# Reshaping a nanobody's interface with HPr

The target was the bacterial phosphocarrier protein HPr.

Target sequence: MTSRTADVMIVNKRGLHARAAAKFVGVARGFEAQLRVTRDGECADGRSIMDLLMLGAGPGISLTLTAEGADAPALVGALKALVESGFDEGE

Starting nanobody, numbered sequentially along the chain: QLQLVESGGGLVQAGGSLRLSCTASGSVEGMGWFRQGPGKEREFVAYIFWRSGKTYYADSVKGRFTISRDNAKNTLYLQMNSLKSEDTAVYYCAALEMVLGLGNLVWGKGTRVTVSS

Predicted structure:
Amino acid sequence: MTSRTADVMIVNKRGLHARAAAKFVGVARGFEAQLRVTRDGECADGRSIMDLLMLGAGPGISLTLTAEGADAPALVGALKALVESGFDEGE
Amino acid sequence: QLQLVESGGGLVQAGGSLRLSCTASGSVEGMGWFRQGPGKEREFVAYIFWRSGKTYYADSVKGRFTISRDNAKNTLYLQMNSLKSEDTAVYYCAALEMVLGLGNLVWGKGTRVTVSS
């Protein structure tokens, strides 16, 4: 079982809000790996929009992505790109 | 259902170049390339966000690969230069679409790239 962990930082003005979470979950559902998202000890299921929203992650907040499964490296790479882009939001 | 059609794979000598294409049948939020080499895990290669044009690359391909898009043709490209044997893989196009407010990642069938010595 392959495990991959990466830290990412929220950079868009609205943070991890409903549309951003929907994009995040949409990417995650394209992979087989299990995904957990952690903020300061609080753990969220990376495939649950509600769990992600409950993290309350605004701009400047760091999250830890932990993926386990054969495609974990691909999943983490894709999510890092999405988060670092600011969820492709202009501001 | 969103459809993705890849093309451009083939056999190329080490040090050579190749360009992959992927055409999407509908609207996308972004598109990217992934690859899976023989006996290896699938890995991220590059991604481009459709509206902004922002690009992201895996460290292993930075400086050698360039991702781009043509909005008018709804087509994604990957220009691969300075190819190495470890770049041998099936390359998959992937696209993120939003359907009724929900994200959905769609995969292409893949196109094979073989880099020979």
């Amino acid at each position: 079982m392959t495990s991959r962990t990466a830290d990412v930082m929220i950079v868009n003005k609205r943070g991890l809000h409903a549309r951003a979470a929907a994009k995040f979950v949409g990417v995650a559902r394209g992979f087989e790996a299990q995904l957990r998202v952690t903020r300061d000890g609080e753990c969220a299921d990376g495939r649950s929009i509600m769990d992600l929203l409950m993290l309350g992650a605004g701009p400047g907040i760091s999250l830890t992505l932990t993926a386990e499964g054969a495609d974990a490296p691909a999943l983490v790479g894709a999510l890092k790109a999405l988060v670092e882009s600011g969820f492709d939001e202009g501001e | 259902q969103l459809q993705l059609v890849e093309s451009g794979g083939g056999l190329v000598q080490a040090g050579g170049s190749l360009r992959l294409s992927c055409t999407a049948s509908g609207s996308v939020e972004g598109m990217g390339w992934f690859r899976q080499g023989p006996g290896k895990e699938r890995e991220f290669v590059a991604y481009i966000f459709w509206r902004s044009g922002k690009t992201y690359y895996a460290d292993s391909v930075k400086g050698r690969f360039t991702i781009s898009r043509d909005n008018a043709k709804n087509t994604l490209y990957l220009q691969m230069n300075s190819l190495k044997s470890e770049d041998t893989a099936v390359y998959y196009c992937a696209a993120l679409e939003m359907v009724l407010g929900l994200g959905n990642l769609v995969w292409g069938k893949g196109t094979r790239v073989t880099v020979s010595s």

All structures and binding effects here come from computation, not from measurement.

## 1. S52H

The first substitution, S52H, replaced a serine in the nanobody's CDR2 loop that hydrogen-bonded to HPr D88. It was predicted to be neutral, and the starting design remained the incumbent. Histidine rested against D88 without the bond, so added packing may have offset the loss.

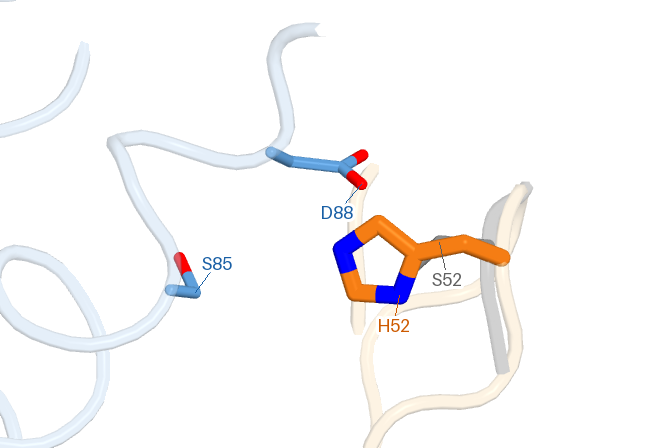
S52H near HPr S85 and D88, with the old side chain gray, the new one orange and target residues blue. The close-ups each come from a single predicted structure, whose polar contacts are dashed; the text goes by what most predictions agree on, which may be fewer bonds.

## 2. W50V and S52T

W50V shrank a tryptophan that only grazed HPr D88, while S52T added a methyl group to the serine bonded to that aspartate. The pair was predicted to strengthen binding greatly and became the incumbent. T52 kept the hydrogen bond and packed against D88, and the backbones of nanobody R51 and T52 now bonded to it too. Threonine's branching may have steadied the loop, though this trial alone could not apportion credit.

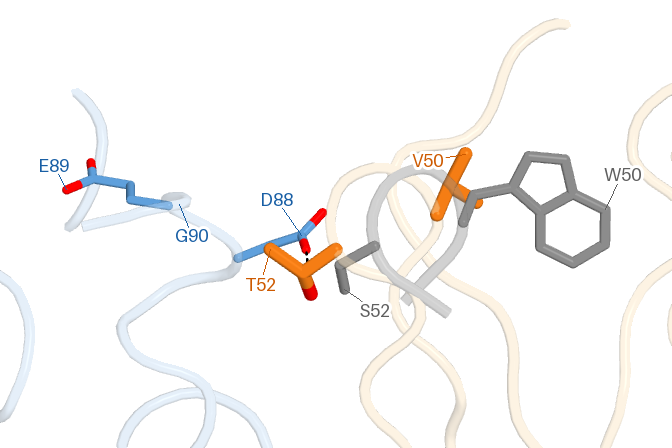
W50V and S52T beside HPr D88, E89 and G90.

## 3. Y56K

Nanobody Y56 lay across HPr's helical residues A81, E84 and S85, hydrogen-bonding to the backbone of the latter two. Y56K was predicted to be strongly deleterious. The variant could not be placed reliably, perhaps because a flexible, charged chain poorly mimics a flat ring with a fixed hydroxyl.

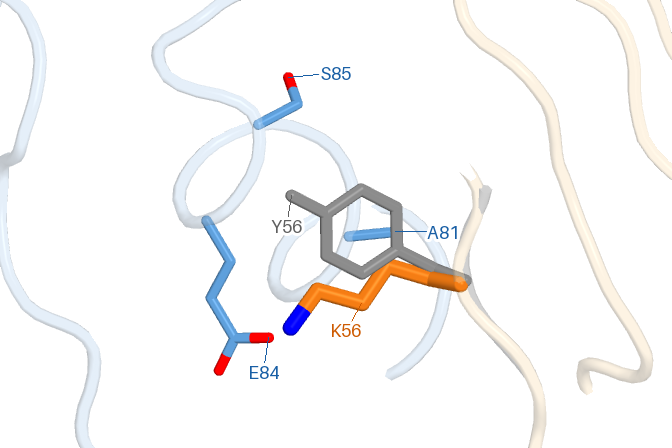
Y56K overlaid on the earlier pose, with HPr A81, E84 and S85.

## 4. V50N

V50N put a polar amide where valine just reached HPr D88. Predicted binding was essentially unchanged, and valine stayed. Asparagine was equally peripheral, which probably explains the indifference.

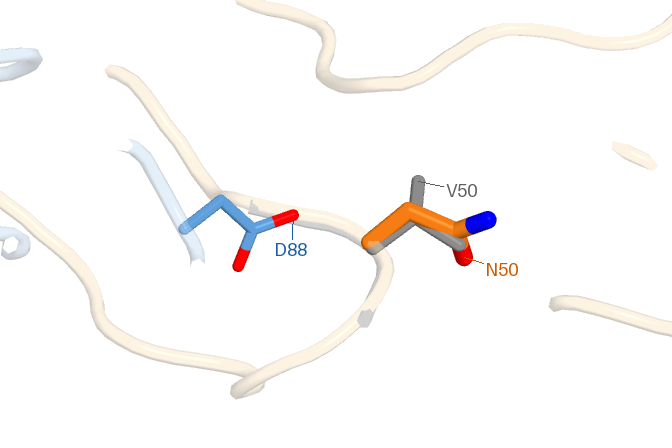
V50N next to HPr D88.

## 5. T52H

T52H replaced the threonine that held HPr D88 through both side chain and backbone. Binding was predicted to weaken sharply. Histidine touched HPr D88 and E89 and bonded to the G90 backbone, but the hydrogen bonds from nanobody positions 51 and 52 to D88 vanished. Histidine had matched serine in trial 1; here there was apparently a richer network to lose.

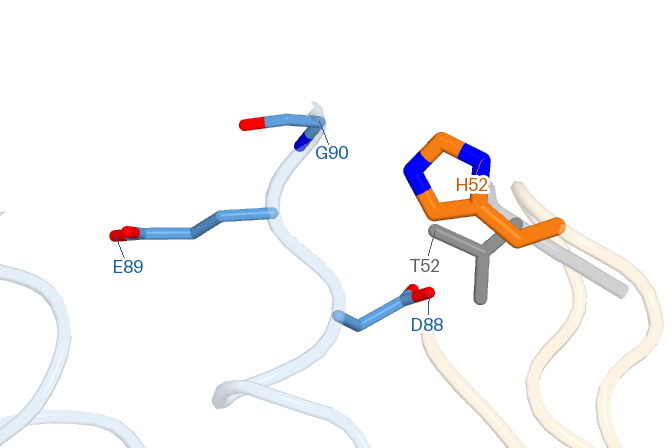
T52H with HPr D88, E89 and G90.

## 6. F49H and K54E

Nanobody F49 sat against HPr A81, L82, S85 and D88, and nanobody K54 leaned on S85. Together, F49H and K54E were predicted to be highly deleterious. No dependable arrangement emerged. A more polar ring, or a new negative charge near an acidic stretch of HPr, could each have been responsible.

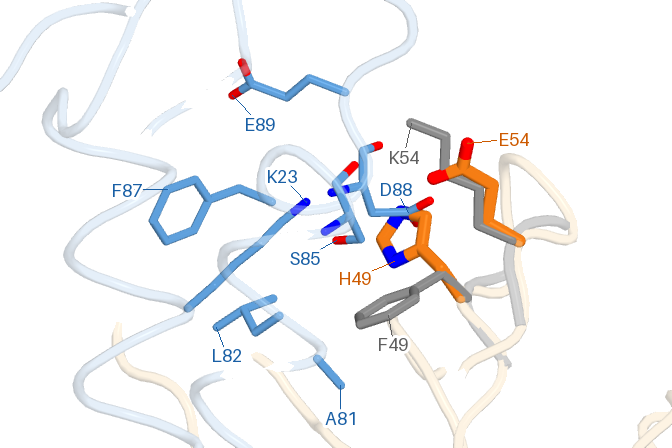
F49H and K54E superimposed on the earlier pose, near HPr A81, L82, S85 and D88.

## 7. K54H

K54H changed only the lysine resting on HPr S85. It was predicted to weaken binding, so lysine stayed. Histidine scarcely reached S85, suggesting that lysine's length, and perhaps its charge, suited this spot.

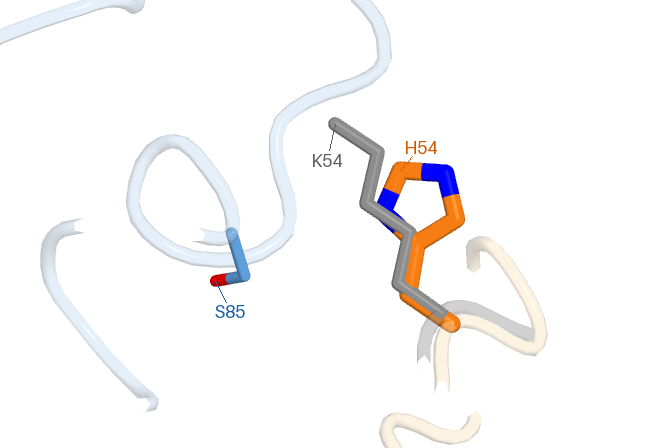
K54H beside HPr S85.

## 8. Y56L

Y56L put an aliphatic side chain in place of the tyrosine spanning HPr A81, E84 and S85. The prediction was for much weaker binding. With the docking uncertain, new contacts could not be read, but hydrophobicity alone seemed insufficient here.

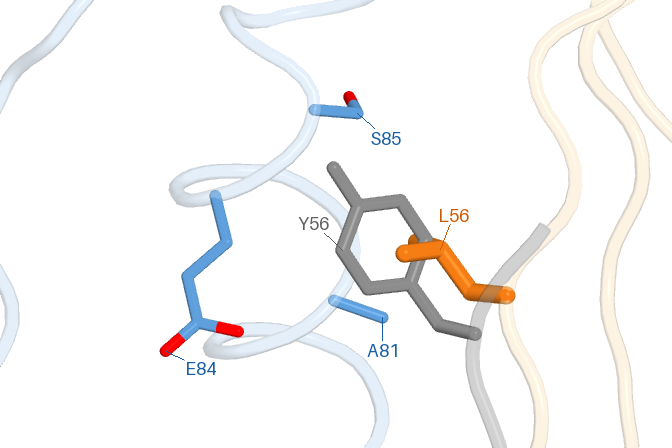
Y56L with HPr A81, E84 and S85.

## 9. V50K

V50K introduced a positive charge where valine skimmed HPr D88. This was predicted to be neutral and was not carried forward. Lysine remained at the margin and formed no salt bridge, so a nearby opposite charge was apparently not enough.

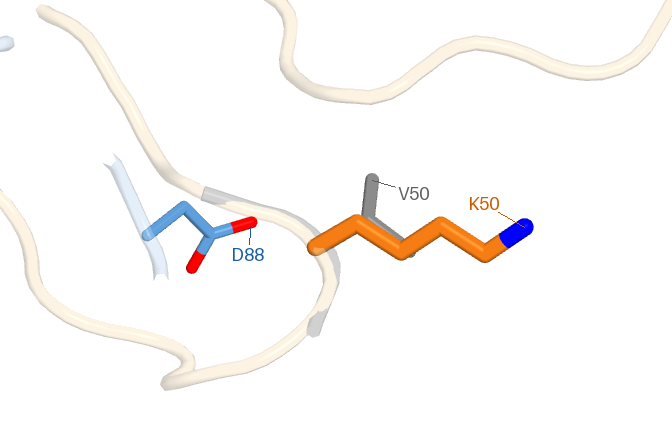
V50K near HPr D88.

## 10. F49H and R51Y

F49H again altered the ring lying against HPr A81, L82, S85 and D88, now alongside R51Y, at a residue whose backbone bonded to D88. The combination was predicted to weaken binding severely, and its pose was unreliable. The substitution shared with trial 6 cast suspicion on F49H, although it was never tried alone.

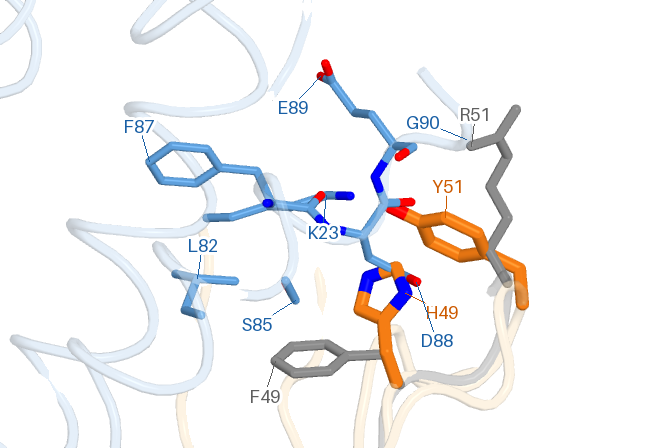
F49H and R51Y overlaid on the earlier pose, near HPr L82, S85, D88 and E89.

## 11. K54S and N104F

K54S shortened the lysine touching HPr S85, and N104F enlarged a CDR3 residue that brushed HPr G26. A strongly deleterious effect was predicted. Neither new residue kept a consistent contact with the target. Lost reach at position 54 would fit trial 7, but N104F may also have contributed.

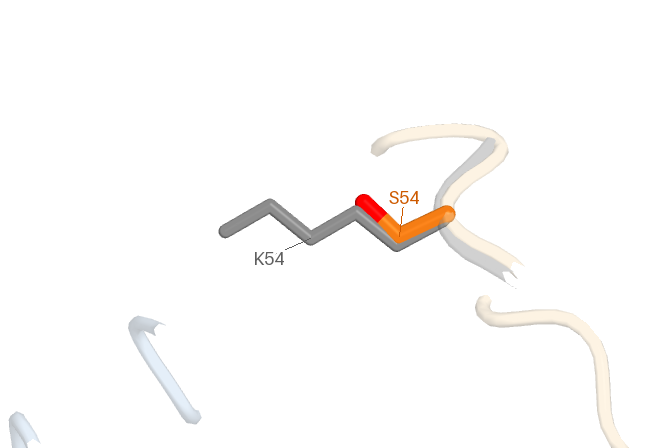
K54S with the old binder laid onto the new pose and no HPr residue close enough to draw.

## 12. V50I and G101P

V50I and G101P changed two nanobody residues in glancing contact with HPr D88 and A22, respectively. The pair was predicted to be neutral, and the incumbent stood. Both new residues stayed marginal, probably explaining the tolerance. A backbone hydrogen bond appeared between nanobody R42 and HPr A74 without evident benefit.

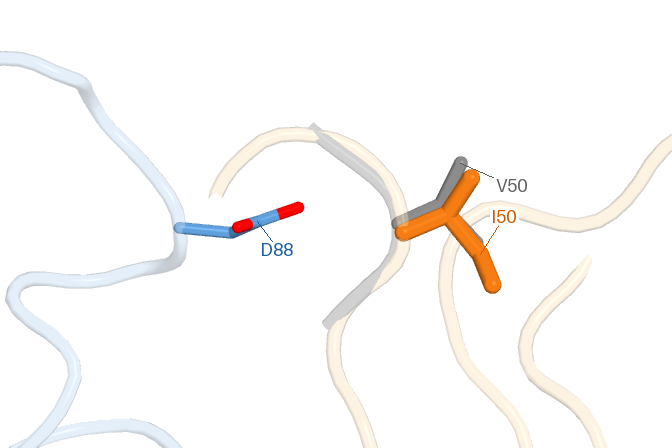
V50I beside HPr D88.

## 13. T52S

T52S removed the methyl group from the threonine gripping HPr D88, leaving nanobody V50 in place. The reversion was predicted to be deleterious. Serine still hydrogen-bonded to D88 but lost the backbone bond and the packing. This isolated a contribution from threonine in trial 2, plausibly through positioning the loop.

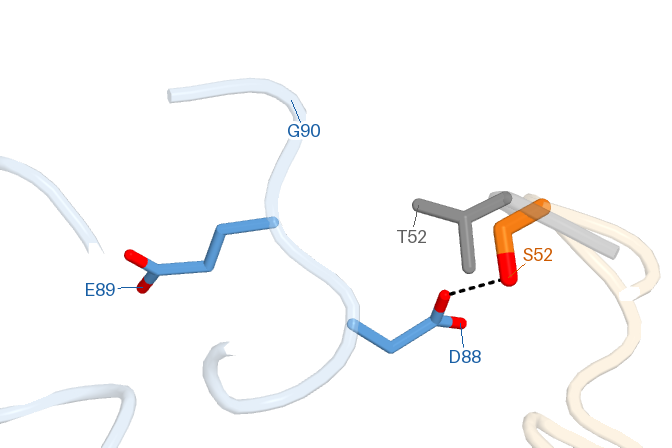
T52S with HPr D88, E89 and G90.

## 14. L105F

In CDR3, L105 made a backbone-to-backbone hydrogen bond with HPr G26 and lay against HPr G30 and F31. L105F was predicted to be highly beneficial and joined W50V and S52T in the incumbent. Phenylalanine preserved those contacts and reached HPr V27, as leucine had in the starting design. Glycines leave a helix face flat and exposed, and a broad ring probably covered it better.

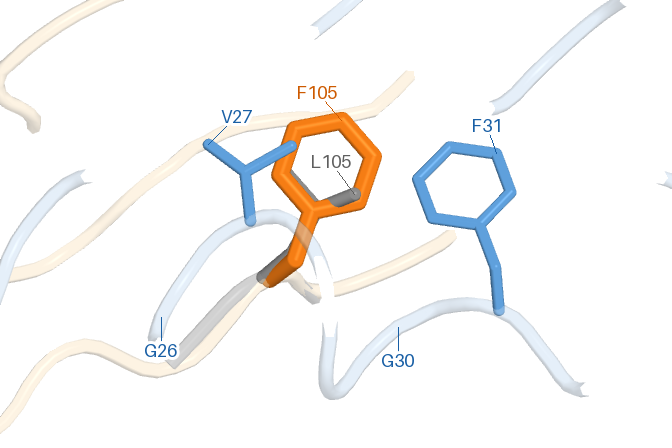
L105F against HPr G26, V27, G30 and F31.

## 15. Y56L

Y56L was repeated on the new incumbent, whose tyrosine still covered HPr A81, E84 and S85. Once more, binding was predicted to weaken greatly. This time the contacts could be read: leucine touched only A81, losing both the packing and the hydrogen bonds at E84 and S85. Tyrosine's reach and hydroxyl both seemed useful.

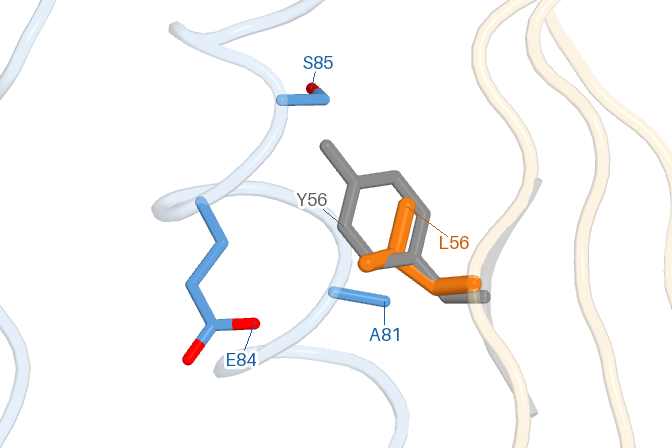
Y56L near HPr A81, E84 and S85.

## 16. T52I and L96W

T52I removed the hydroxyl from the residue bonded to HPr D88, and L96W enlarged a leucine nestled against HPr K23, G26 and V27. These were predicted to be very deleterious together, and no trustworthy pose resulted. A lost hydrogen bond, crowding by tryptophan, or both could account for it.

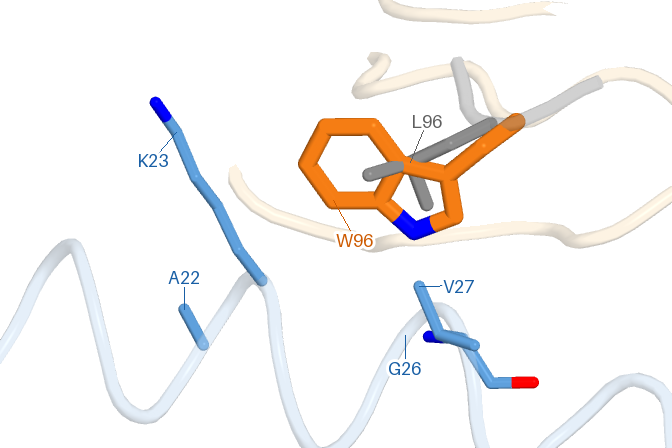
L96W with HPr A22, K23, G26 and V27.

## 17. R51G and F105I

R51G stripped the side chain from a residue whose backbone bonded to HPr D88, while F105I replaced the ring covering HPr V27, G30 and F31. Predicted binding fell steeply. Glycine retained the D88 bond, whereas isoleucine lost the F31 contact and the backbone bond to HPr G26. That pointed toward position 105, though glycine might also have loosened CDR2.

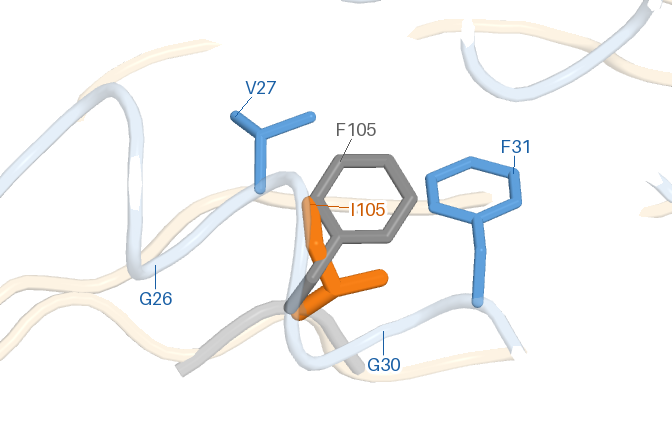
F105I beside HPr G26, V27, G30 and F31.

## 18. V50A

V50A trimmed the valine at the fringe of HPr D88. The substitution was predicted to be neutral and was not kept. Alanine's backbone hydrogen-bonded to D88, but the contacts did not explain why this brought no gain.

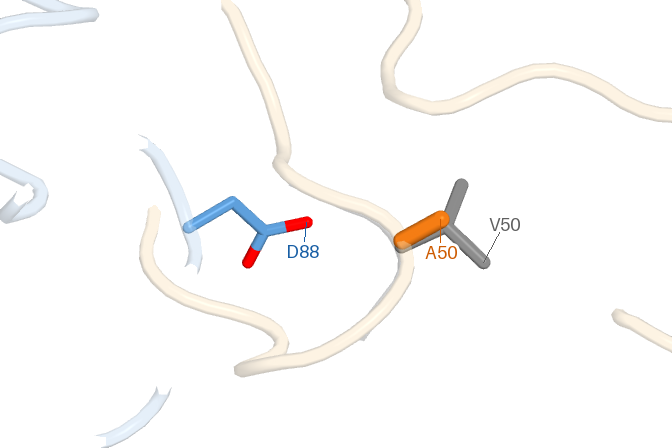
V50A next to HPr D88.

## The final design and what HPr favors

The best design came from trial 14, carried W50V, S52T and L105F, and was predicted to bind much more strongly than the start, with a confidently modelled interface.

Final sequence: QLQLVESGGGLVQAGGSLRLSCTASGSVEGMGWFRQGPGKEREFVAYIFVRTGKTYYADSVKGRFTISRDNAKNTLYLQMNSLKSEDTAVYYCAALEMVLGLGNFVWGKGTRVTVSS

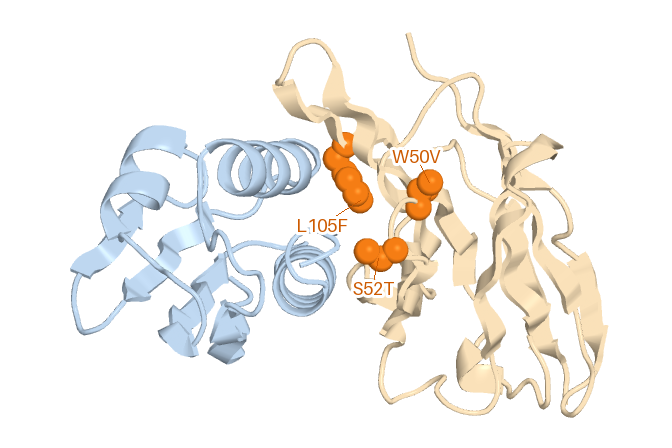
The final complex, with HPr pale blue, the nanobody pale orange and side chains that differ from the start as orange spheres.

The predictions favored threonine at nanobody position 52, where a small, branched, hydroxyl-bearing residue joined the loop backbone in holding HPr D88. They favored phenylalanine at 105, over the flat surface around HPr G26 to F31, and tyrosine at 56, to cover HPr's other helix and bond to its backbone at E84 and S85. Lysine was the best residue tried at 54. Hydrophobic F49 and L96 also looked worth keeping in the nanobody, though the evidence came only from paired substitutions. Its framework aromatics F34, F44 and W107, and the salt bridge from its E29 to HPr K23, were part of the interface but went untested.

Nanobody position 50 tolerated small, branched, polar and positively charged residues alike. The predictions argued against exchanging T52 for serine or histidine, Y56 for leucine or lysine, or K54 for histidine, and against an aliphatic residue in place of the ring at 105.